User: The target is a DUF4177 domain-containing protein from Frankiaceae, and the binder is a 69-residue minibinder. What is the site like?

Target sequence: MSAAAGVWAHAQLRLVQPGWPGGKGARWVATTAAGEQFRCVDLIHGLDRLGADGWELVAFAPEQGDRATSFFFRRRCDAATARPT

Starting binder: MSKRTRRQIELALESIRSLEKYAEEKGVSRNKIRALRLMAEYLKRIPDPDSPEANAVIRAVDETVKRYS

Expert: The site spans a target helix carrying Leu43, Ile44, Leu47 and Asp48, and strands carrying Glu56 through Phe60 and Phe71. It mixes hydrophobic and acidic side chains, and the binder meets it with helices 2 and 3. All structures and binding effects here come from computation, not measurement.

User: The first step mutates binder helix 2, Asn31→Lys. What happens?

Expert: It is a large predicted loss. Asn31 hydrogen bonds to the backbone of target Trp55 and Leu57, while the lysine variant cannot be placed reliably. A long, charged side chain probably cannot replace that compact amide.

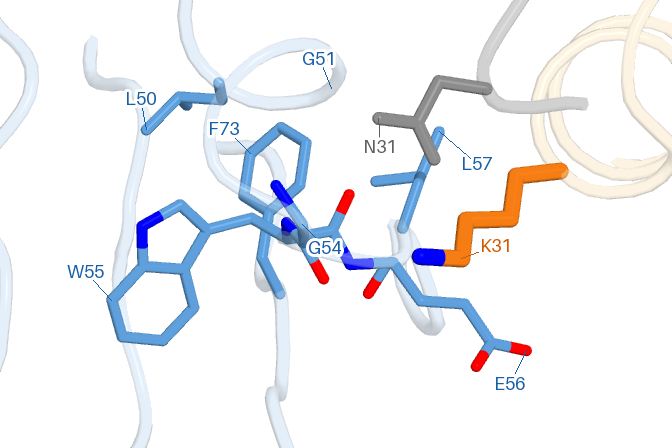
Asn31→Lys laid onto the earlier pose near target Trp55, Glu56 and Leu57, with the old side chain gray, the new one orange and target residues blue. These views use one predicted model apiece and draw its polar contacts as dashes; the discussion ignores those that don't recur across predictions.

User: What about Arg34→Asn and Leu38→Tyr in helix 2, with Glu63→Leu and Thr64→Lys in helix 3?

Expert: The set is predicted to be very damaging. Originally, binder Arg34 pairs with target Glu56, Leu38 rests on the target's strand, and Thr64 touches target Ile44. No dependable binding mode emerges afterward, and no single mutation can be blamed.

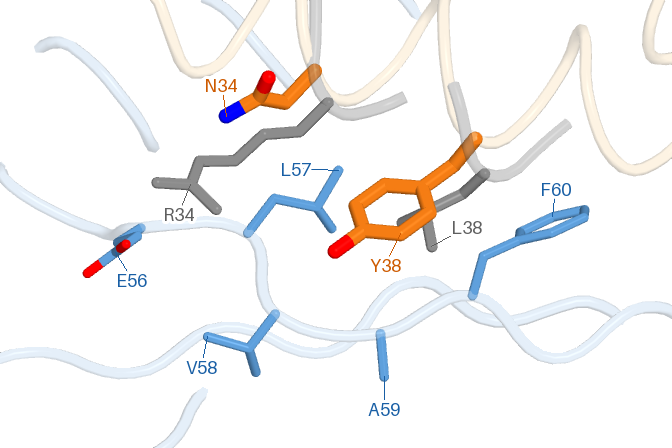
Leu38→Tyr and Arg34→Asn beside target Glu56 through Phe60.

User: And Arg34→Ala alone?

Expert: That is predicted to be tolerated, with no real change, so the starting design remains the current lead. Alanine gives up the salt bridge to target Glu56 but still touches target Leu57, suggesting the bridge is dispensable.

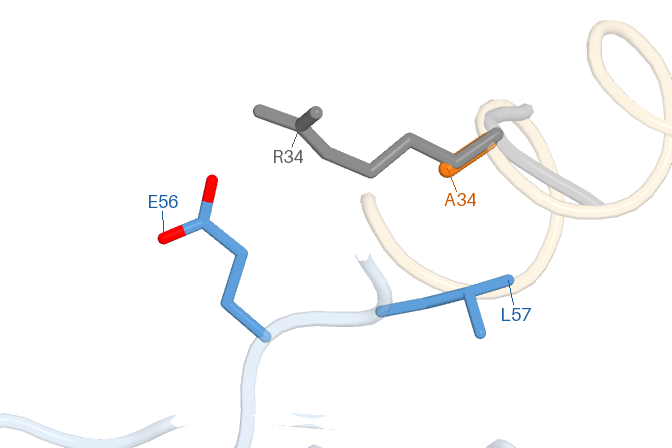
Arg34→Ala beside target Glu56 and Leu57.

User: How does Tyr42→Trp, further along helix 2, fare?

Expert: The calculation is indifferent, and tyrosine stays. Either ring lies against target Phe60 and Pro62, so the larger one finds no new partner.

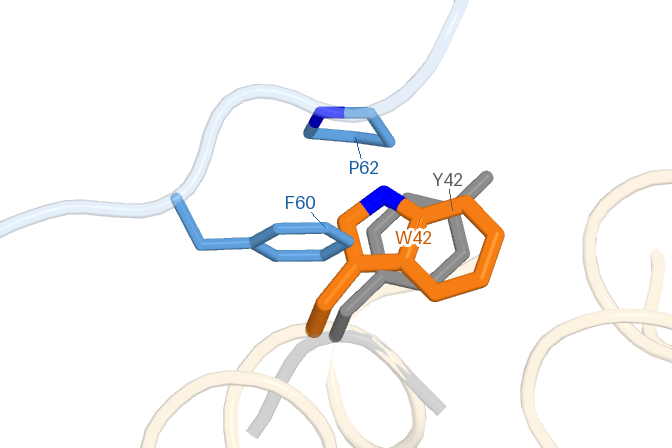
Tyr42→Trp with target Phe60 and Pro62.

User: What does Lys32→His, early in helix 2, do?

Expert: It is predicted to stabilize the complex, and this variant becomes the current lead. Lysine forms a salt bridge with target Asp48; histidine hydrogen bonds to it and also nestles against target Ile44 and Leu47. That blend of polar and nonpolar contact may explain the gain. Elsewhere, binder Ala56 reaches target Pro62 and Glu63, and binder Arg59 pairs with that glutamate.

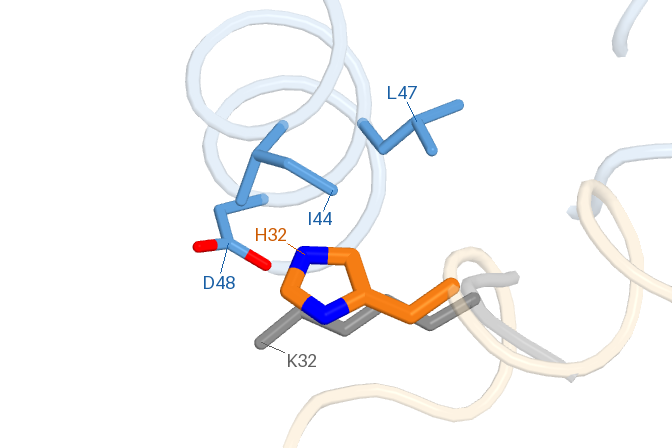
Lys32→His with target Ile44, Leu47 and Asp48.

User: What about Tyr42→Phe?

Expert: This is a poorer predicted binder. The ring still meets target Phe60 and Pro62, but binder Ala56 and Val57 lose touch with that proline. Removing the hydroxyl may alter how helix 3 sits, though no hydrogen bond to the target accounts for it.

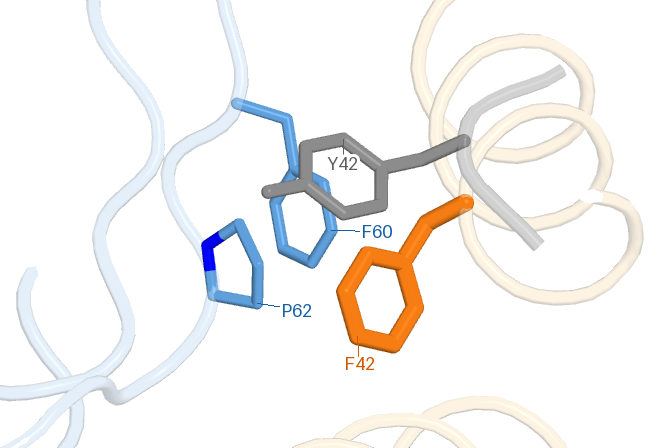
Tyr42→Phe with target Phe60 and Pro62.

User: And Leu38→Met, in the middle of helix 2?

Expert: It is a predicted gain and is carried forward. Leucine covers target Leu57, Ala59 and Phe60, and methionine adds Val58, perhaps because its flexible chain follows the strand better. Binder Arg34 also gains a hydrogen bond to the target's Leu57 backbone, although binder Ala56 and Val57 lose contacts.

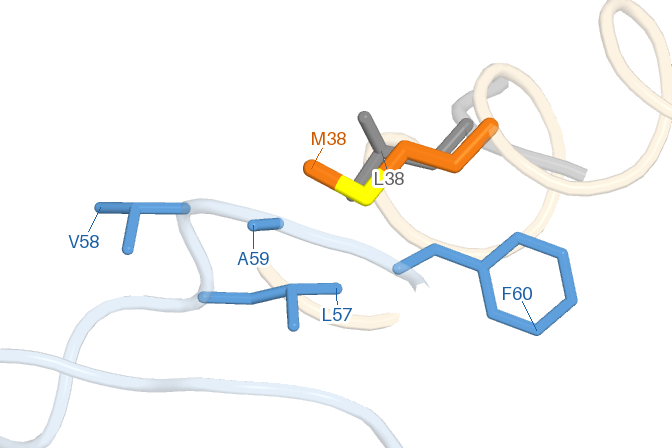
Leu38→Met along target Leu57, Val58, Ala59 and Phe60.

User: What comes of Glu20→Leu in helix 1?

Expert: It is predicted to be neutral and is not kept. Neither side chain has a lasting contact with the target, which probably explains this, despite some reshuffled contacts along helix 3.

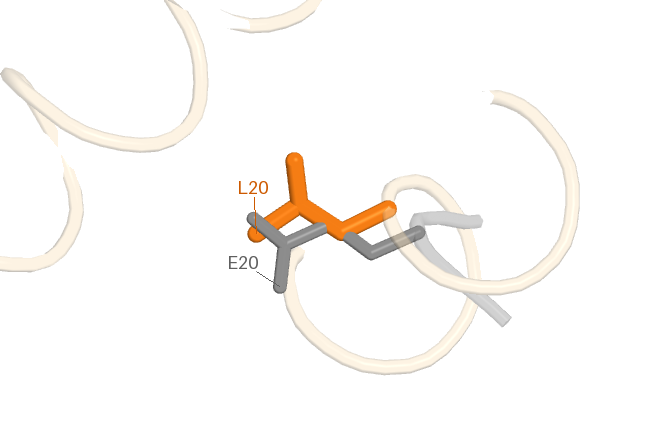
Glu20→Leu, with the old binder laid onto the new pose and no target residue near enough to draw.

User: Suppose Tyr42→Phe comes with Glu53→Asp, Ala56→Ser and Arg67→Trp in helix 3?

Expert: The calculation strongly disfavors that. Binder Ser56 gains hydrogen bonds to target Thr69 and the target's Glu63 backbone, and Asp53 moves onto target Pro62. However, Trp67 gives up arginine's salt bridge to target Asp48, and Phe42 is already unfavorable alone. New contacts need not mean a better design, though each mutation's share is unclear.

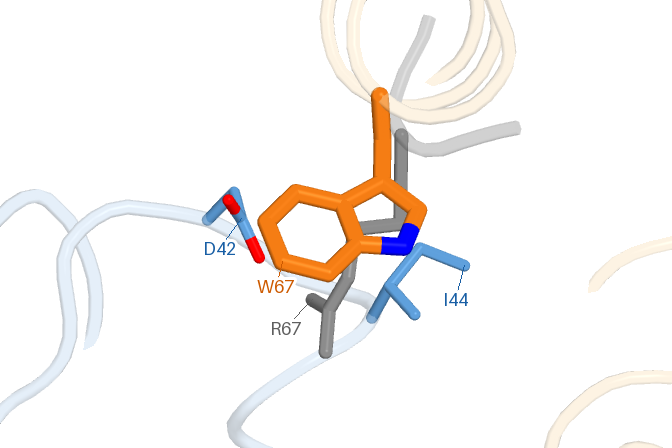
Arg67→Trp near target Asp42 and Ile44, with the old binder laid onto the new pose.

User: How about Tyr22→Arg, His32→Gln, Met38→Phe and Glu53→Pro, across all three helices?

Expert: The combination is predicted to be advantageous, and all four enter the current lead. Binder Gln32 preserves histidine's contacts, and Phe38 lays a broad ring on the strand residues that methionine covers. Pro53 still touches target Glu63 but removes a negative charge beside it. Arg22 stays off the interface, while binder Tyr68 gains contact with target Ile44. Better packing and less repulsion are plausible causes, but neither is isolated.

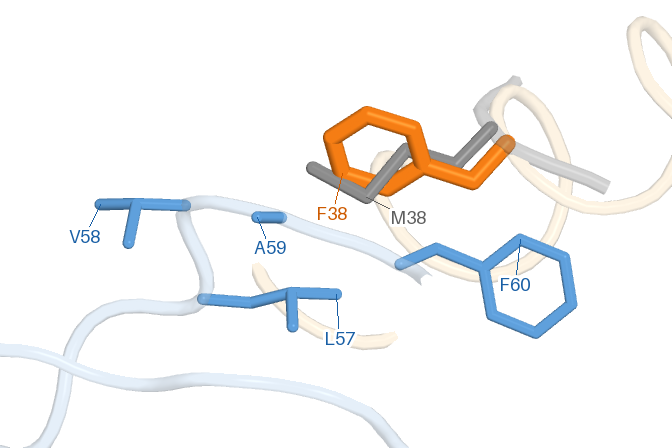
Met38→Phe along target Leu57 through Phe60.

User: What follows from Phe38→Ile?

Expert: It is predicted to destabilize the complex severely. Phenylalanine spans target Leu57 through Phe60, whereas the isoleucine variant has no trustworthy placement. Since leucine and methionine also fit here, the trouble may be isoleucine's branching next to the backbone.

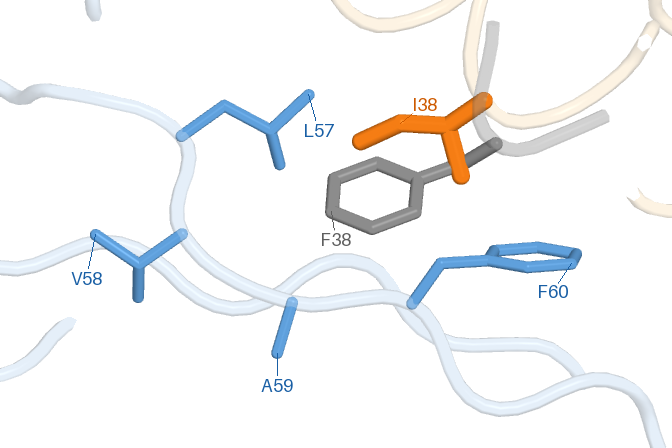
Phe38→Ile beside target Leu57 through Phe60.

User: And next door, Met39→Leu?

Expert: That is a predicted loss. Methionine touches target Leu43 and Phe71; leucine keeps Phe71 but trades Leu43 for Phe60, and binder Ala35 parts from target Leu47. The longer, unbranched chain seems better at linking the target's helix and sheet.

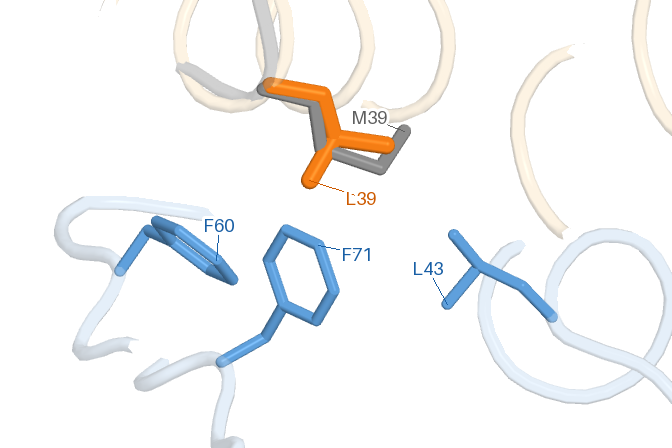
Met39→Leu among target Leu43, Phe60 and Phe71.

User: What does Arg34→Glu do?

Expert: It gives a poorer predicted binder. The salt bridge to target Glu56 and the backbone hydrogen bond to target Leu57 disappear, and binder Asn31 no longer rests on that leucine. Because alanine is tolerated in the starting design, placing an acid near Glu56 may matter more than losing arginine.

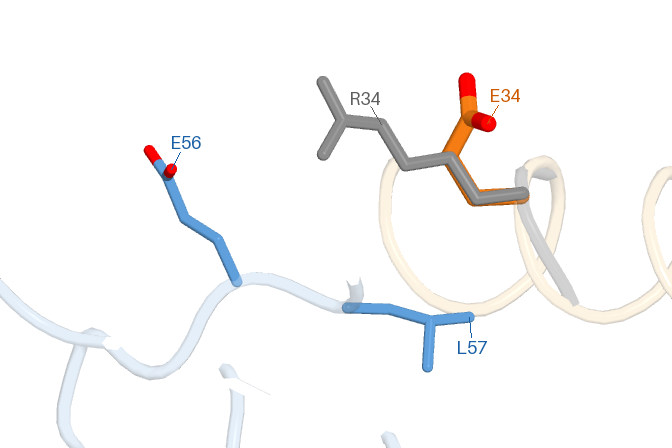
Arg34→Glu beside target Glu56 and Leu57.

User: And Gln32→Glu?

Expert: This is predicted to be highly damaging. Glutamine hydrogen bonds to target Asp48, whereas glutamate sets a negative charge beside it and loses contact with target Leu47. The two side chains are almost identical in shape, so repulsion and the missing hydrogen bond donor are the likely causes.

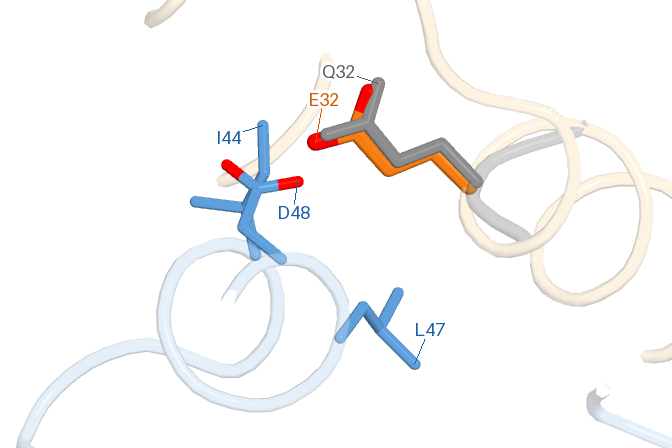
Gln32→Glu with target Ile44, Leu47 and Asp48.

User: What about Arg45→Tyr in helix 2, with Pro53→Ile, Arg59→Lys and Arg67→Lys in helix 3?

Expert: Together they bring a large predicted loss. Binder position 59 loses target Gly25, and Lys67 keeps the salt bridge to target Asp48 but leaves target Ile44, as does binder Tyr68. Ile53 still touches target Glu63, and position 45 stays off the interface. These modest changes do not clearly explain the size of the drop.

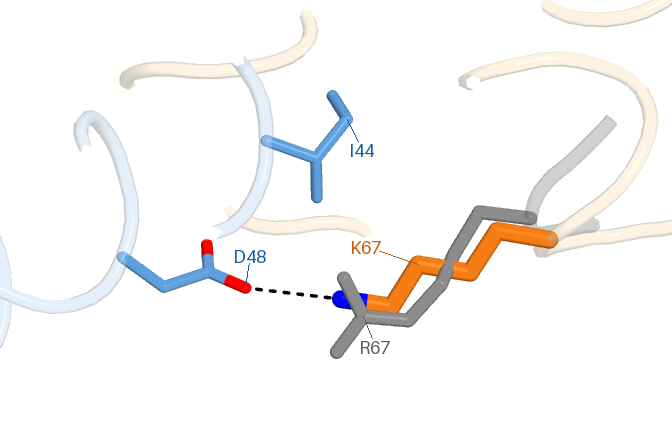
Arg67→Lys with target Ile44 and Asp48.

User: How does a step with Tyr42→Lys, Pro53→Leu, Val57→Leu and Arg59→Ala turn out?

Expert: It is strongly disfavored by the calculation. The binder shifts on the target: Leu53 meets target Thr69 instead of Glu63, and positions 57 and 59 hold no stable contact. Lys42 still lies against target Phe60 and Pro62, but without an aromatic face. Any of these could contribute.

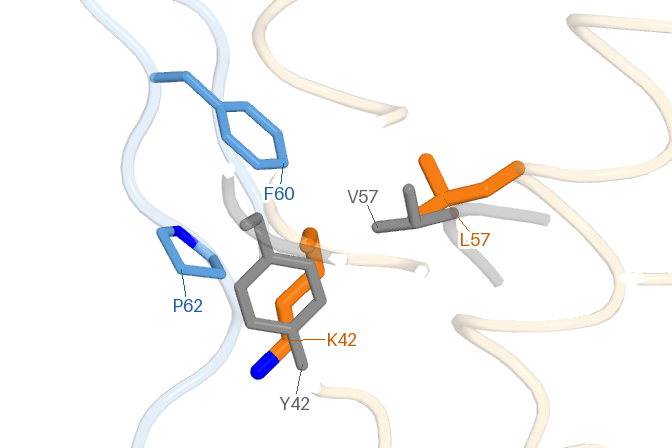
Tyr42→Lys and Val57→Leu near target Phe60 and Pro62.

User: And Met39→Trp, with Ala60→Trp, Thr64→Tyr and Arg67→Lys in helix 3?

Expert: They are predicted to destabilize the complex. Binder Trp39 adds target Phe60, Trp60 reaches target Pro21, Trp28, Phe60 and Thr69, and Tyr64 leans on target Ile44. Lys67 pairs with target Asp42 instead of Asp48. Yet binder Gln32 and Ala35 both lose target Leu47, so the extra bulk may disturb the seating of helix 2.

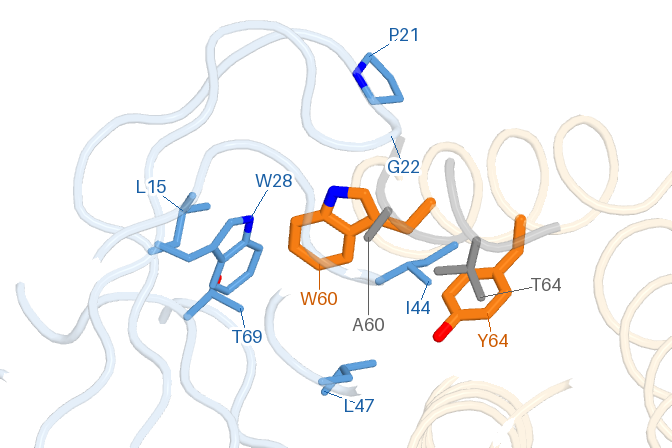
Ala60→Trp and Thr64→Tyr among target residues including Pro21, Trp28, Ile44 and Thr69.

User: What about Ser29→Gln in the loop before helix 2, plus Ala35→Ile, Arg45→Lys and Glu63→Asp?

Expert: The result is a far poorer predicted binder, with no reliable bound arrangement. In the current lead, Ala35 sits against target Leu47 and Phe71, and binder Glu63 touches target Asp42; the other two positions make little or no contact. Isoleucine may overcrowd position 35, but this step does not isolate it.

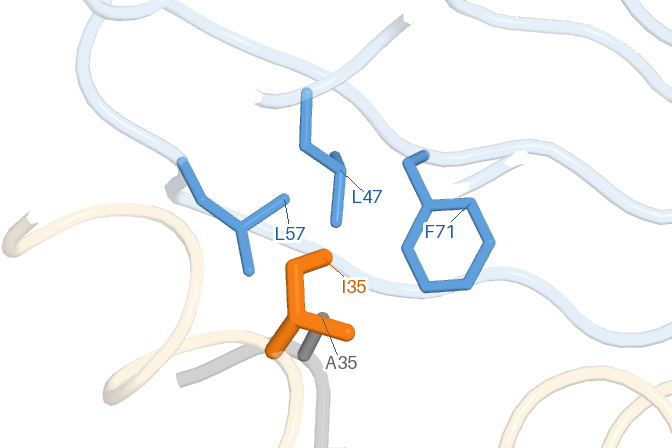
Ala35→Ile among target Leu47, Leu57 and Phe71.

User: And Pro53→Leu by itself?

Expert: It is a large predicted loss. Leucine retains target Glu63 and adds target Pro62, while binder Thr64 replaces Tyr68 against target Ile44. The contacts do not explain the outcome; proline's rigidity may help shape the start of helix 3.

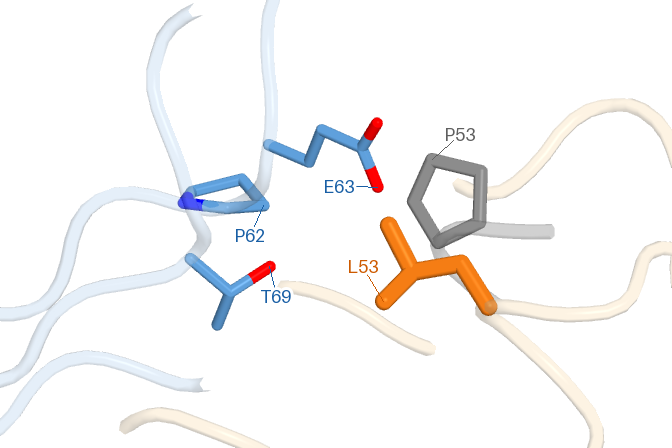
Pro53→Leu near target Pro62, Glu63 and Thr69.

User: Which design comes out best overall?

Expert: It is the one carrying Tyr22→Arg, Lys32→Gln, Leu38→Phe and Glu53→Pro relative to the start. It is a far better predicted binder than the starting design, with a confidently modelled interface.

Final binder: MSKRTRRQIELALESIRSLEKRAEEKGVSRNQIRALRFMAEYLKRIPDPDSPPANAVIRAVDETVKRYS

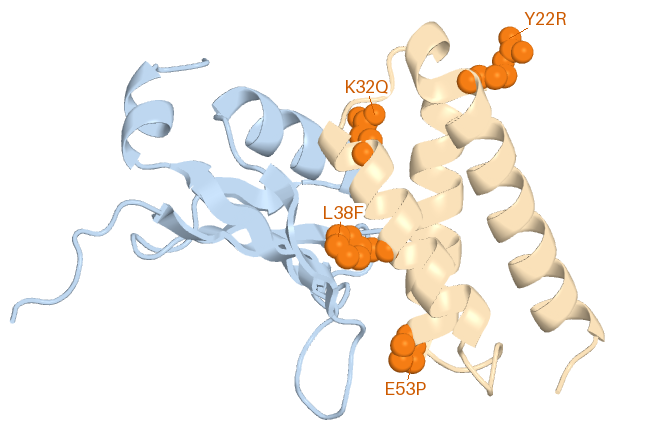
The whole final complex, with the target pale blue, the binder pale orange and side chains that differ from the start as orange spheres.

User: So what does this target want from a binder?

Expert: The predictions favor an interface carried by binder helix 2. Its polar anchors are Asn31, bonding to the target backbone, and a neutral hydrogen bond donor at 32, glutamine or histidine, facing target Asp48. Its hydrophobic face does best with phenylalanine or methionine at 38 along the target's strand, methionine at 39, tyrosine or tryptophan at 42, and probably a small residue at 35. On helix 3, they favor proline at 53 and, less certainly, arginine at 67 near target Ile44 and Asp48.

They disfavor acids at binder positions 32 and 34, which face the target's own acids, along with lysine at 31, isoleucine at 38, leucine at 39 or 53, and phenylalanine at 42. Adding several bulky side chains at once is also disfavored here, even when they reach more of the target.